# Fitting a helical minibinder to a putative ABC transporter protein

Target, a putative ABC transport system ATP-binding protein from Actinomycetes: MEFACELLGVRKTYGDRPVLTDFDLRIRKGEFVVLTGASGTGKSTVLNLIGLLDAPDSGQVRILGEQAPRPRTRAANLQRRYRLGYLFQNFALIDNESVAHNLRVALTYAERGTPKRERIAQALARVGMPGAGDRRVFSLSGGEQQRVAVARLLLKPCDIVLADEPTGSLDAENREVILDLLGKLNESGKTIIVATHDDAVAERCSRVEVLCTRRPTGRNQKQ

Starting binder, 63 residues: DEEDEEDAKELKRMFEKMEKKVERIEKEIKKGNKKNEKQLRYIRAYAVEMEDLYEDFKELLGE

Folding the sequences together gives this model.
């Protein structure tokens, strides 16, 4: 199996605003791809389609060689559970729970073996937060919360990592840490897909895909 | 299986809190605060995944 995902002739409109029109994208397994382009060119939409968080209006989305299930189905839940990992700027972390409790959910799908407490501790050390398991999420900075979100990806089974502006609110030091961690995930064989306008991220990737603005009048515009 | 019961309790608690987070964000959006609108699809899907997993655990534990 050679492709991690494929978008084939995809159209997507929100209300009256077209976002993707006859859009094609193919990403091979193990690529580190950056999607770039101005705000509103469909970067987040592409990630949502690959992440099974939304469905195209027409065309096909294929995940790991198979047609993508519809987002609100058990089949889509299983694909997200085992094949997809997400890194968004504002995270699905529960603020009044500990870091460890937030991370333990990711291990529910994992094979049994090393005790969960030890795996959580190891993941936190890998993201530069050793010993942080008992901290409440609300006490963490944005950079620390992003590191916890990466720790969740280290614990969760996934083949494809989808990151939407993963460094957009981070200072330079935290940005470099997150980019290094994404690089290590890619080196381990995972496919990394990042939507960003940050040139530093583009320097780390194997491929840059530029998205162009589509006009609502339907006129063609070459890049 | 003691770990499985602990996991089920924790998952239920976390699922319920994630649902409240979704409701709060939805309410904020209705009032015009769209700060978290972009992430809502993911947060909602994650809540559904947690609920689905909790139901799988309940079935395994014979509930």
């Amino acid at each position: 199996m050679e492709f991690a995902c494929e978008l084939l002739g995809v159209r997507k409109t929100y209300g009256d605003r077209p976002v993707l029109t006859d859009f094609d994208l193919r990403i091979r397994k193990g690529e580190f791809v950056v999607l770039t382009g101005a705000s509103g060119t469909g970067k987040s939409t592409v990630l949502n389609l690959i992440g099974l968080l939304d469905a195209p209006d027409s065309g096909q989305v294929r995940i790991l060689g198979e047609q993508a299930p519809r987002p609100r189905t058990r089949a889509a839940n299983l694909q997200r559970r085992y094949r997809l990992g997400y890194l968004f700027q504002n995270f699905a972390l529960i603020d009044n729970e500990s870091v460890a409790h937030n991370l333990r959910v990711a291990l529910t799908y994992a094979e049994r073996g090393t005790p969960k407490r030890e795996r959580i501790a190891q993941a936190l050390a890998r993201v530069g937060m050793p010993g942080a398991g008992d901290r409440r999420v609300f006490s963490l900075s944005g950079g620390e919360q992003q590191r916890v979100a990466v720790a969740r990806l280290l614990l969760k089974p996934c083949d494809i990592v989808l990151a939407d502006e993963p460094t957009g609110s981070l200072d330079a030091e935290n940005r470099e840490v997150i980019l290094d961690l994404l690089g290590k995930l890619n080196e381990s064989g995972k496919t990394i897909i990042v939507a960003t306008h940050d040139d530093a991220v583009a320097e780390r990737c194997s491929r840059v895909e530029v998205l162009c603005t589509r006009r609502p009048t339907g006129r063609n515009q070459k890049q | 299986d003691e770990e499985d019961e602990e996991d089920a309790k924790e998952l239920k608690r976390m699922f319920e809190k994630m649902e409240k987070k979704v409701e709060r964000i939805e309410k904020e959006i209705k009032k015009g605060n769209k700060k978290n609108e972009k992430q809502l699809r993911y947060i909602r899907a994650y809540a559904v995944e947690m609920e689905d997993l909790y139901e799988d655990f309940k079935e395994l534990l014979g509930e």

The binder lays two helices across the site. Helix 1 meets the target's I94, E97 and the helix carrying H101, R104 and V105. Helix 2 runs from the target's F88 and A92 to its R74, R80 and R81. All structures and outcomes here are computer predictions, not measurements.

Each design mutates the current lead, the best binder so far, and is compared with it.

## Helix 1 near target H101 and V105

Problem: Binder L11 rests on target V105. What does L11W do?

Solution: It is predicted to impair binding. Tryptophan still touches V105 but finds no new partner, while contacts shift along helix 2. The extra bulk may disturb how the binder sits.

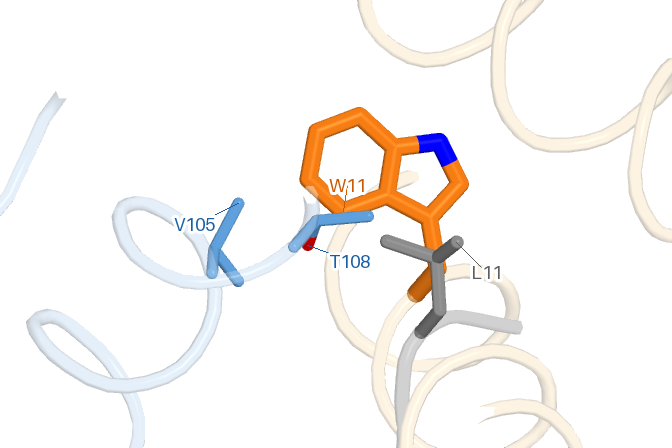
L11W beside target V105 and T108, with the old side chain gray, the new one orange and target residues blue. In every panel, a dashed line is a polar contact in that particular model; a bond that most other predictions lack is treated as absent in the text.

Problem: Binder E10 only grazes target H101. How does E10L fare?

Solution: This design is a better predicted binder and becomes the current lead. Leucine packs against target H101 and R104, probably because a nonpolar side chain suits the histidine ring and the arginine's hydrocarbon stem. Binder K17 also gains a hydrogen bond to target N96.

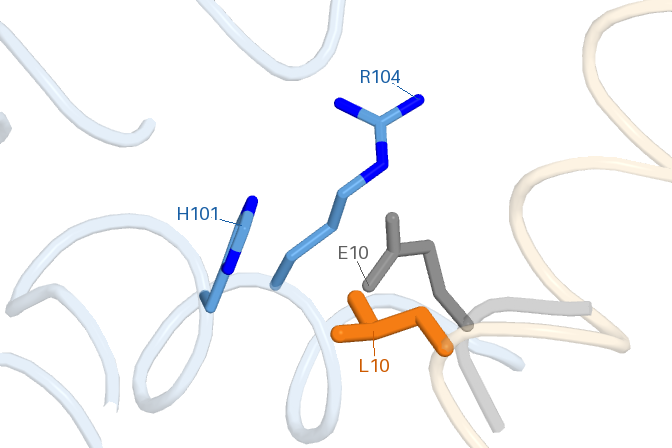
E10L with target H101 and R104.

## The aromatic patch and its charged surroundings

Problem: In the current lead, Q39 on helix 2 lies against target F91. What follows from Q39A?

Solution: The mutation is predicted to improve binding, so it joins E10L in the current lead. Alanine contacts both target F88 and F91. Its methyl group may nestle between these rings more easily than glutamine's polar side chain.

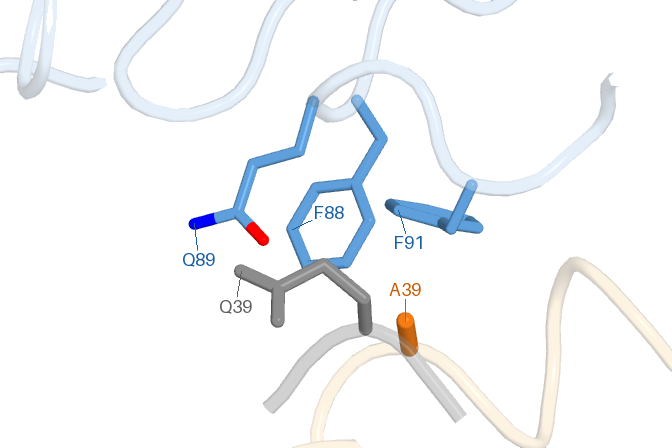
Q39A with target F88, Q89 and F91.

Problem: Binder L10 covers target H101 and R104. What is the effect of L10T?

Solution: The result is a poorer predicted binder. Threonine scarcely reaches H101 and loses R104, suggesting that it is too short or too polar here.

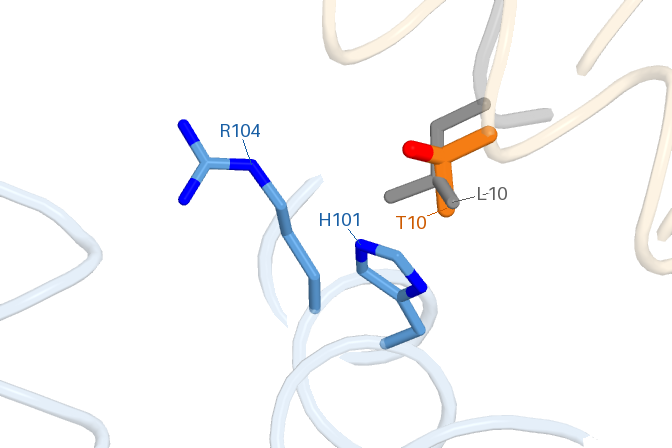
L10T with target H101 and R104.

Problem: Binder L10 packs against target H101 and R104, and binder D56 forms salt bridges with target R74 and R81. What happens with L10K/D56V?

Solution: The pair is predicted to impair binding severely, and the binder can no longer be placed reliably. Lysine could repel R104, and valine cannot form salt bridges, but their shares of the loss cannot be separated.

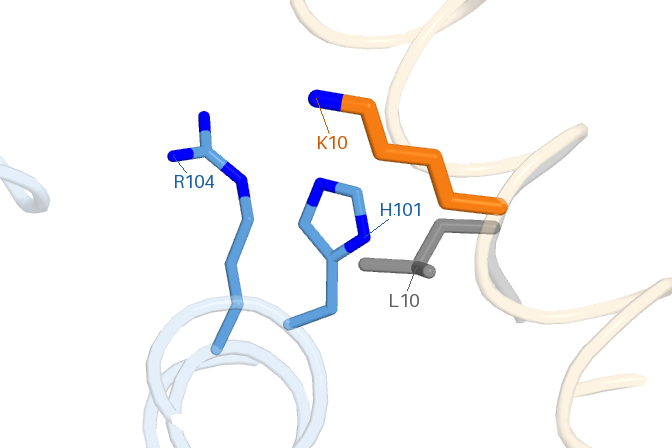
L10K with target H101 and R104.

Problem: Binder A39 touches target F88 and F91. How does A39E compare?

Solution: Predicted binding is essentially unchanged, and the current lead keeps alanine. Glutamate retains F88 and exchanges F91 for target N90. A long side chain can evidently fit, so size alone does not explain alanine's advantage over glutamine.

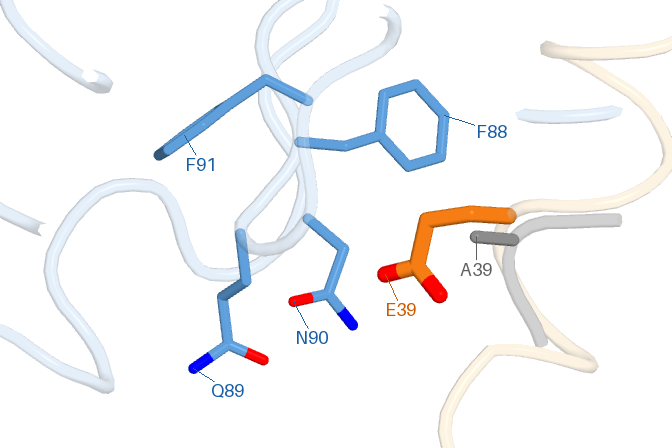
A39E with target F88, Q89, N90 and F91.

Problem: Binder I43 also leans on target F91. What does I43V do?

Solution: Valine makes a poorer predicted binder. It still touches F91, but binder R41 loses its packing against target L53 and D54, while other contacts appear further along helix 2. Removing a methylene group may slightly reseat the helix.

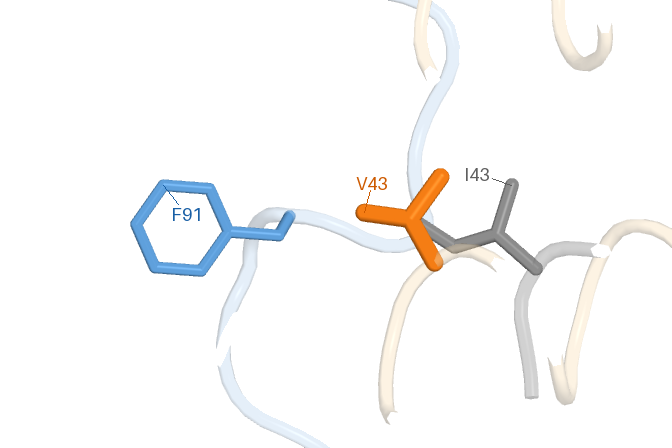
I43V with target F91.

Problem: Binder Y42 packs against target Y86 and A92. What comes of Y42Q?

Solution: The mutation is predicted to impair binding. Glutamine touches target F88 instead, and binder Y46 gains a hydrogen bond to target R152. These apparently fail to replace the broad surface of the aromatic ring.

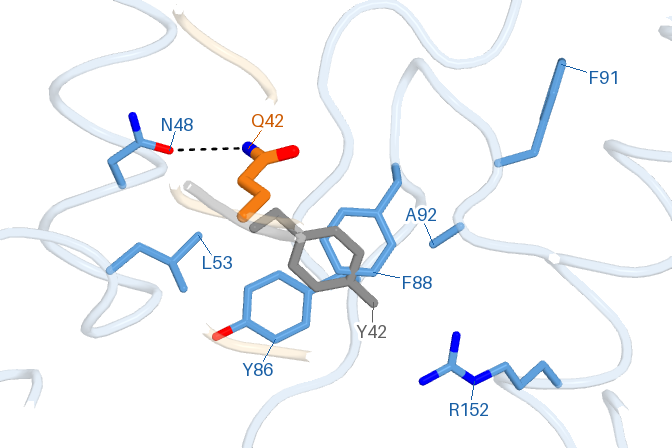
Y42Q with target N48, L53, Y86, F88, F91, A92 and R152.

Problem: On helix 1, L10 contacts target H101 and R104. How does L10V fare?

Solution: This is a poorer predicted binder. Valine keeps H101 but loses R104, and new salt bridges from binder D4 and E6 do not compensate. Since valine is nonpolar too, leucine's reach probably matters.

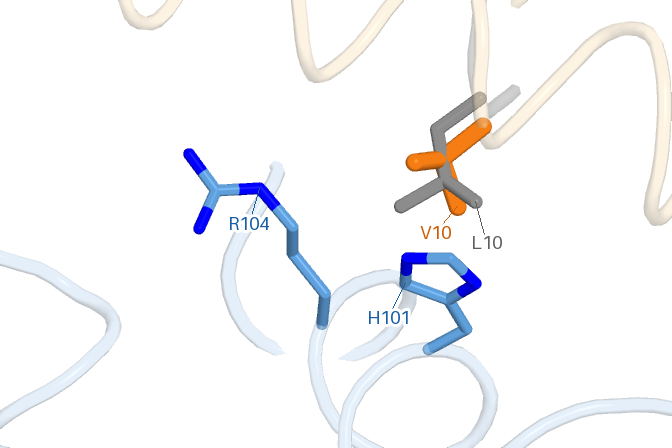
L10V with target H101 and R104.

## Helix 2 and the target's arginines

Problem: Binder A39 sits against target F88 and F91, while binder D52 makes a salt bridge with target R74 and a hydrogen bond with target N77. What is the effect of A39G/D52E?

Solution: Together they give a better predicted binder, which becomes the current lead. Glycine has little contact with either ring. The longer glutamate preserves both polar interactions and adds packing against N77. That could explain the gain, but neither mutation is tested alone.

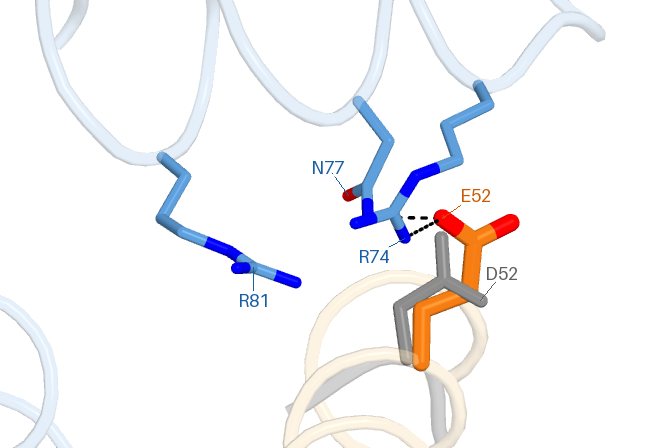
D52E with target R74, N77 and R81.

Problem: Binder Y46 rests on target A92. What does Y46W do?

Solution: It is predicted to impair binding. Tryptophan keeps A92 and also reaches target V105 and R152, so the contacts do not explain the loss. Touching more of the target need not mean fitting it better.

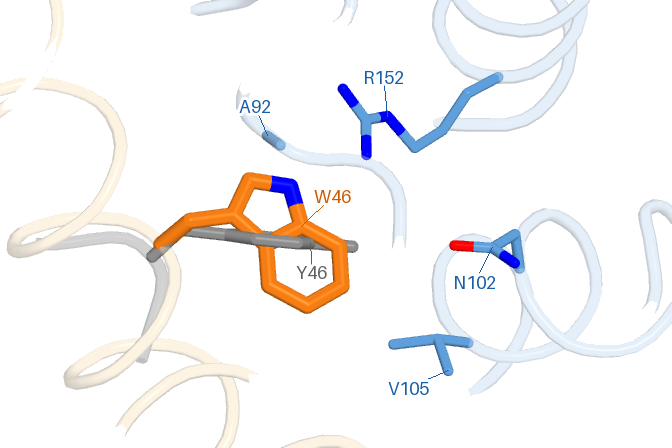
Y46W with target A92, N102, V105 and R152.

Problem: Binder Y46 touches target A92, and binder D56 pairs with target R74 and R81. How does Y46W/D56N compare with the current lead?

Solution: The double mutant is a poorer predicted binder. Tryptophan contacts target A92 and V105. Neutral asparagine gives up the salt bridges and hydrogen-bonds to target Y109, while binder E49 and E52 pair with R81. Y46W is unfavorable alone, so the cost of D56N remains uncertain.

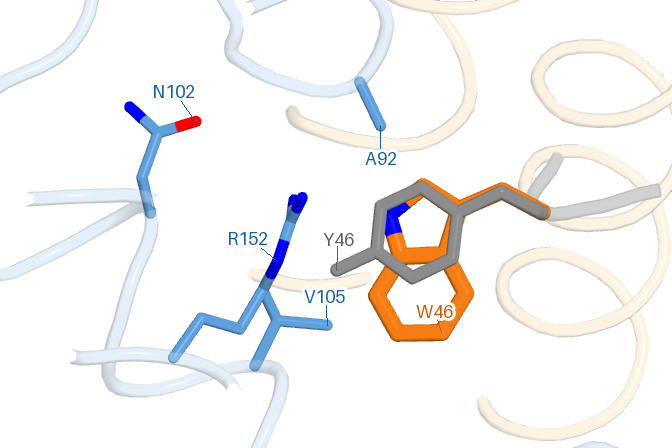
Y46W with target A92, N102, V105 and R152.

## Helix 1 and the target's charged edge

Problem: The current lead now carries G39 and E52, with L10 still against target H101 and R104. What does L10V do in this setting?

Solution: Here it is predicted to impair binding sharply. Valine again keeps only H101, and on the other helix, binder D56 loses its salt bridges to target R74 and R81. The shorter side chain may let the whole binder shift, which would account for the larger penalty.

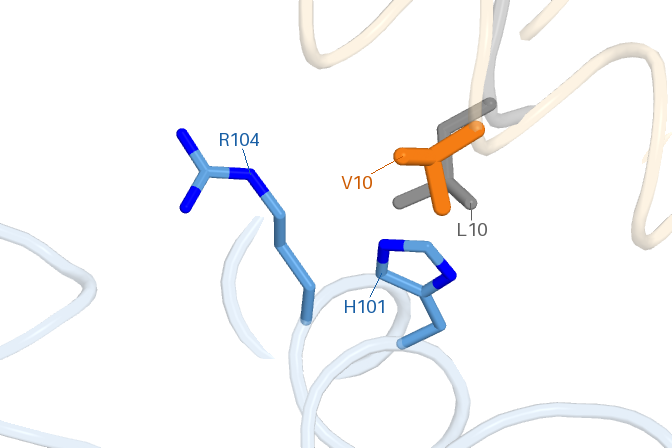
L10V with target H101 and R104.

Problem: Binder D7 packs against target R104 and forms salt bridges with it and target K116. What follows from D7K?

Solution: Reversing the charge yields a poorer predicted binder. Lysine touches target T108 but lies near the like-charged K116, and binder E3 also loses its salt bridge to R104. Attraction has probably turned into repulsion.

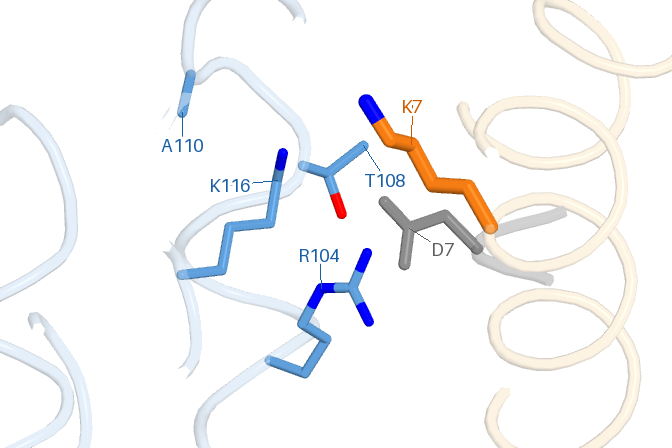
D7K with target R104, T108, A110 and K116.

Problem: Binder K17 lies along target I94, N96 and E97, with a hydrogen bond to N96 and a salt bridge to E97. How does K17S fare?

Solution: Serine is predicted to impair binding. It retains only I94, and binder R13 loses its hydrogen bond to target H101. Lysine probably serves twice, packing with its stem and making polar contacts with its charged tip.

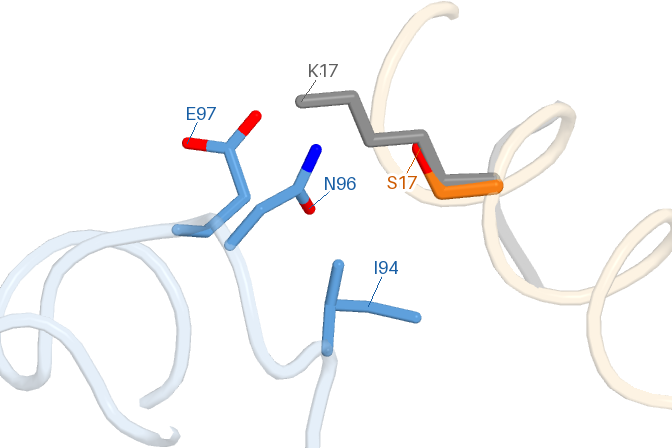
K17S with target I94, N96 and E97.

## What this target wants

The best design carries E10L/Q39G/D52E and is a far better predicted binder than the start, with a confidently modelled interface.

Its sequence: DEEDEEDAKLLKRMFEKMEKKVERIEKEIKKGNKKNEKGLRYIRAYAVEMEELYEDFKELLGE

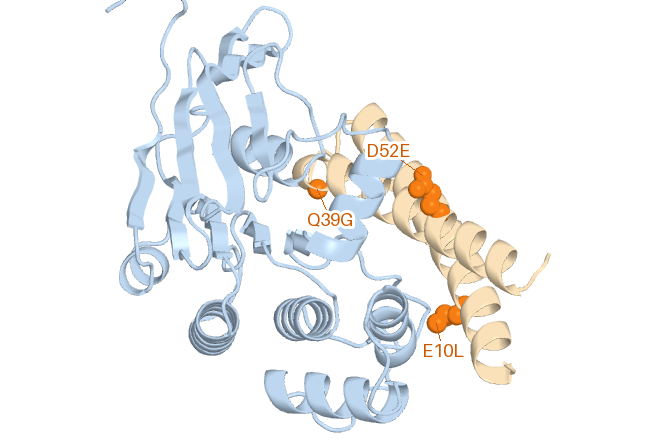
The final complex, with the target pale blue, the binder pale orange and side chains that differ from the start as orange spheres.

On binder helix 1, the predictions favor an acid at position 7 for target R104 and K116, leucine at 10 to span target H101 and R104, and leucine at 11 on target V105. At 17 they favor a long, positive side chain reaching target N96 and E97.

On helix 2, they favor tyrosines at 42 and 46 around target A92, and isoleucine at 43 against target F91. Position 39 tolerates alanine or glutamate, and glycine does well in combination with E52. Acids at 52 and 56 complement the target's R74 and R81 patch, although neither is tested in isolation. Binder M14, M18, M50 and L53 supply further nonpolar packing but are never varied.

The predictions argue against tryptophan at 11 or 46, shortening the side chains at 10, 17 or 43, replacing the ring at 42 with glutamine, and placing a positive charge at 7.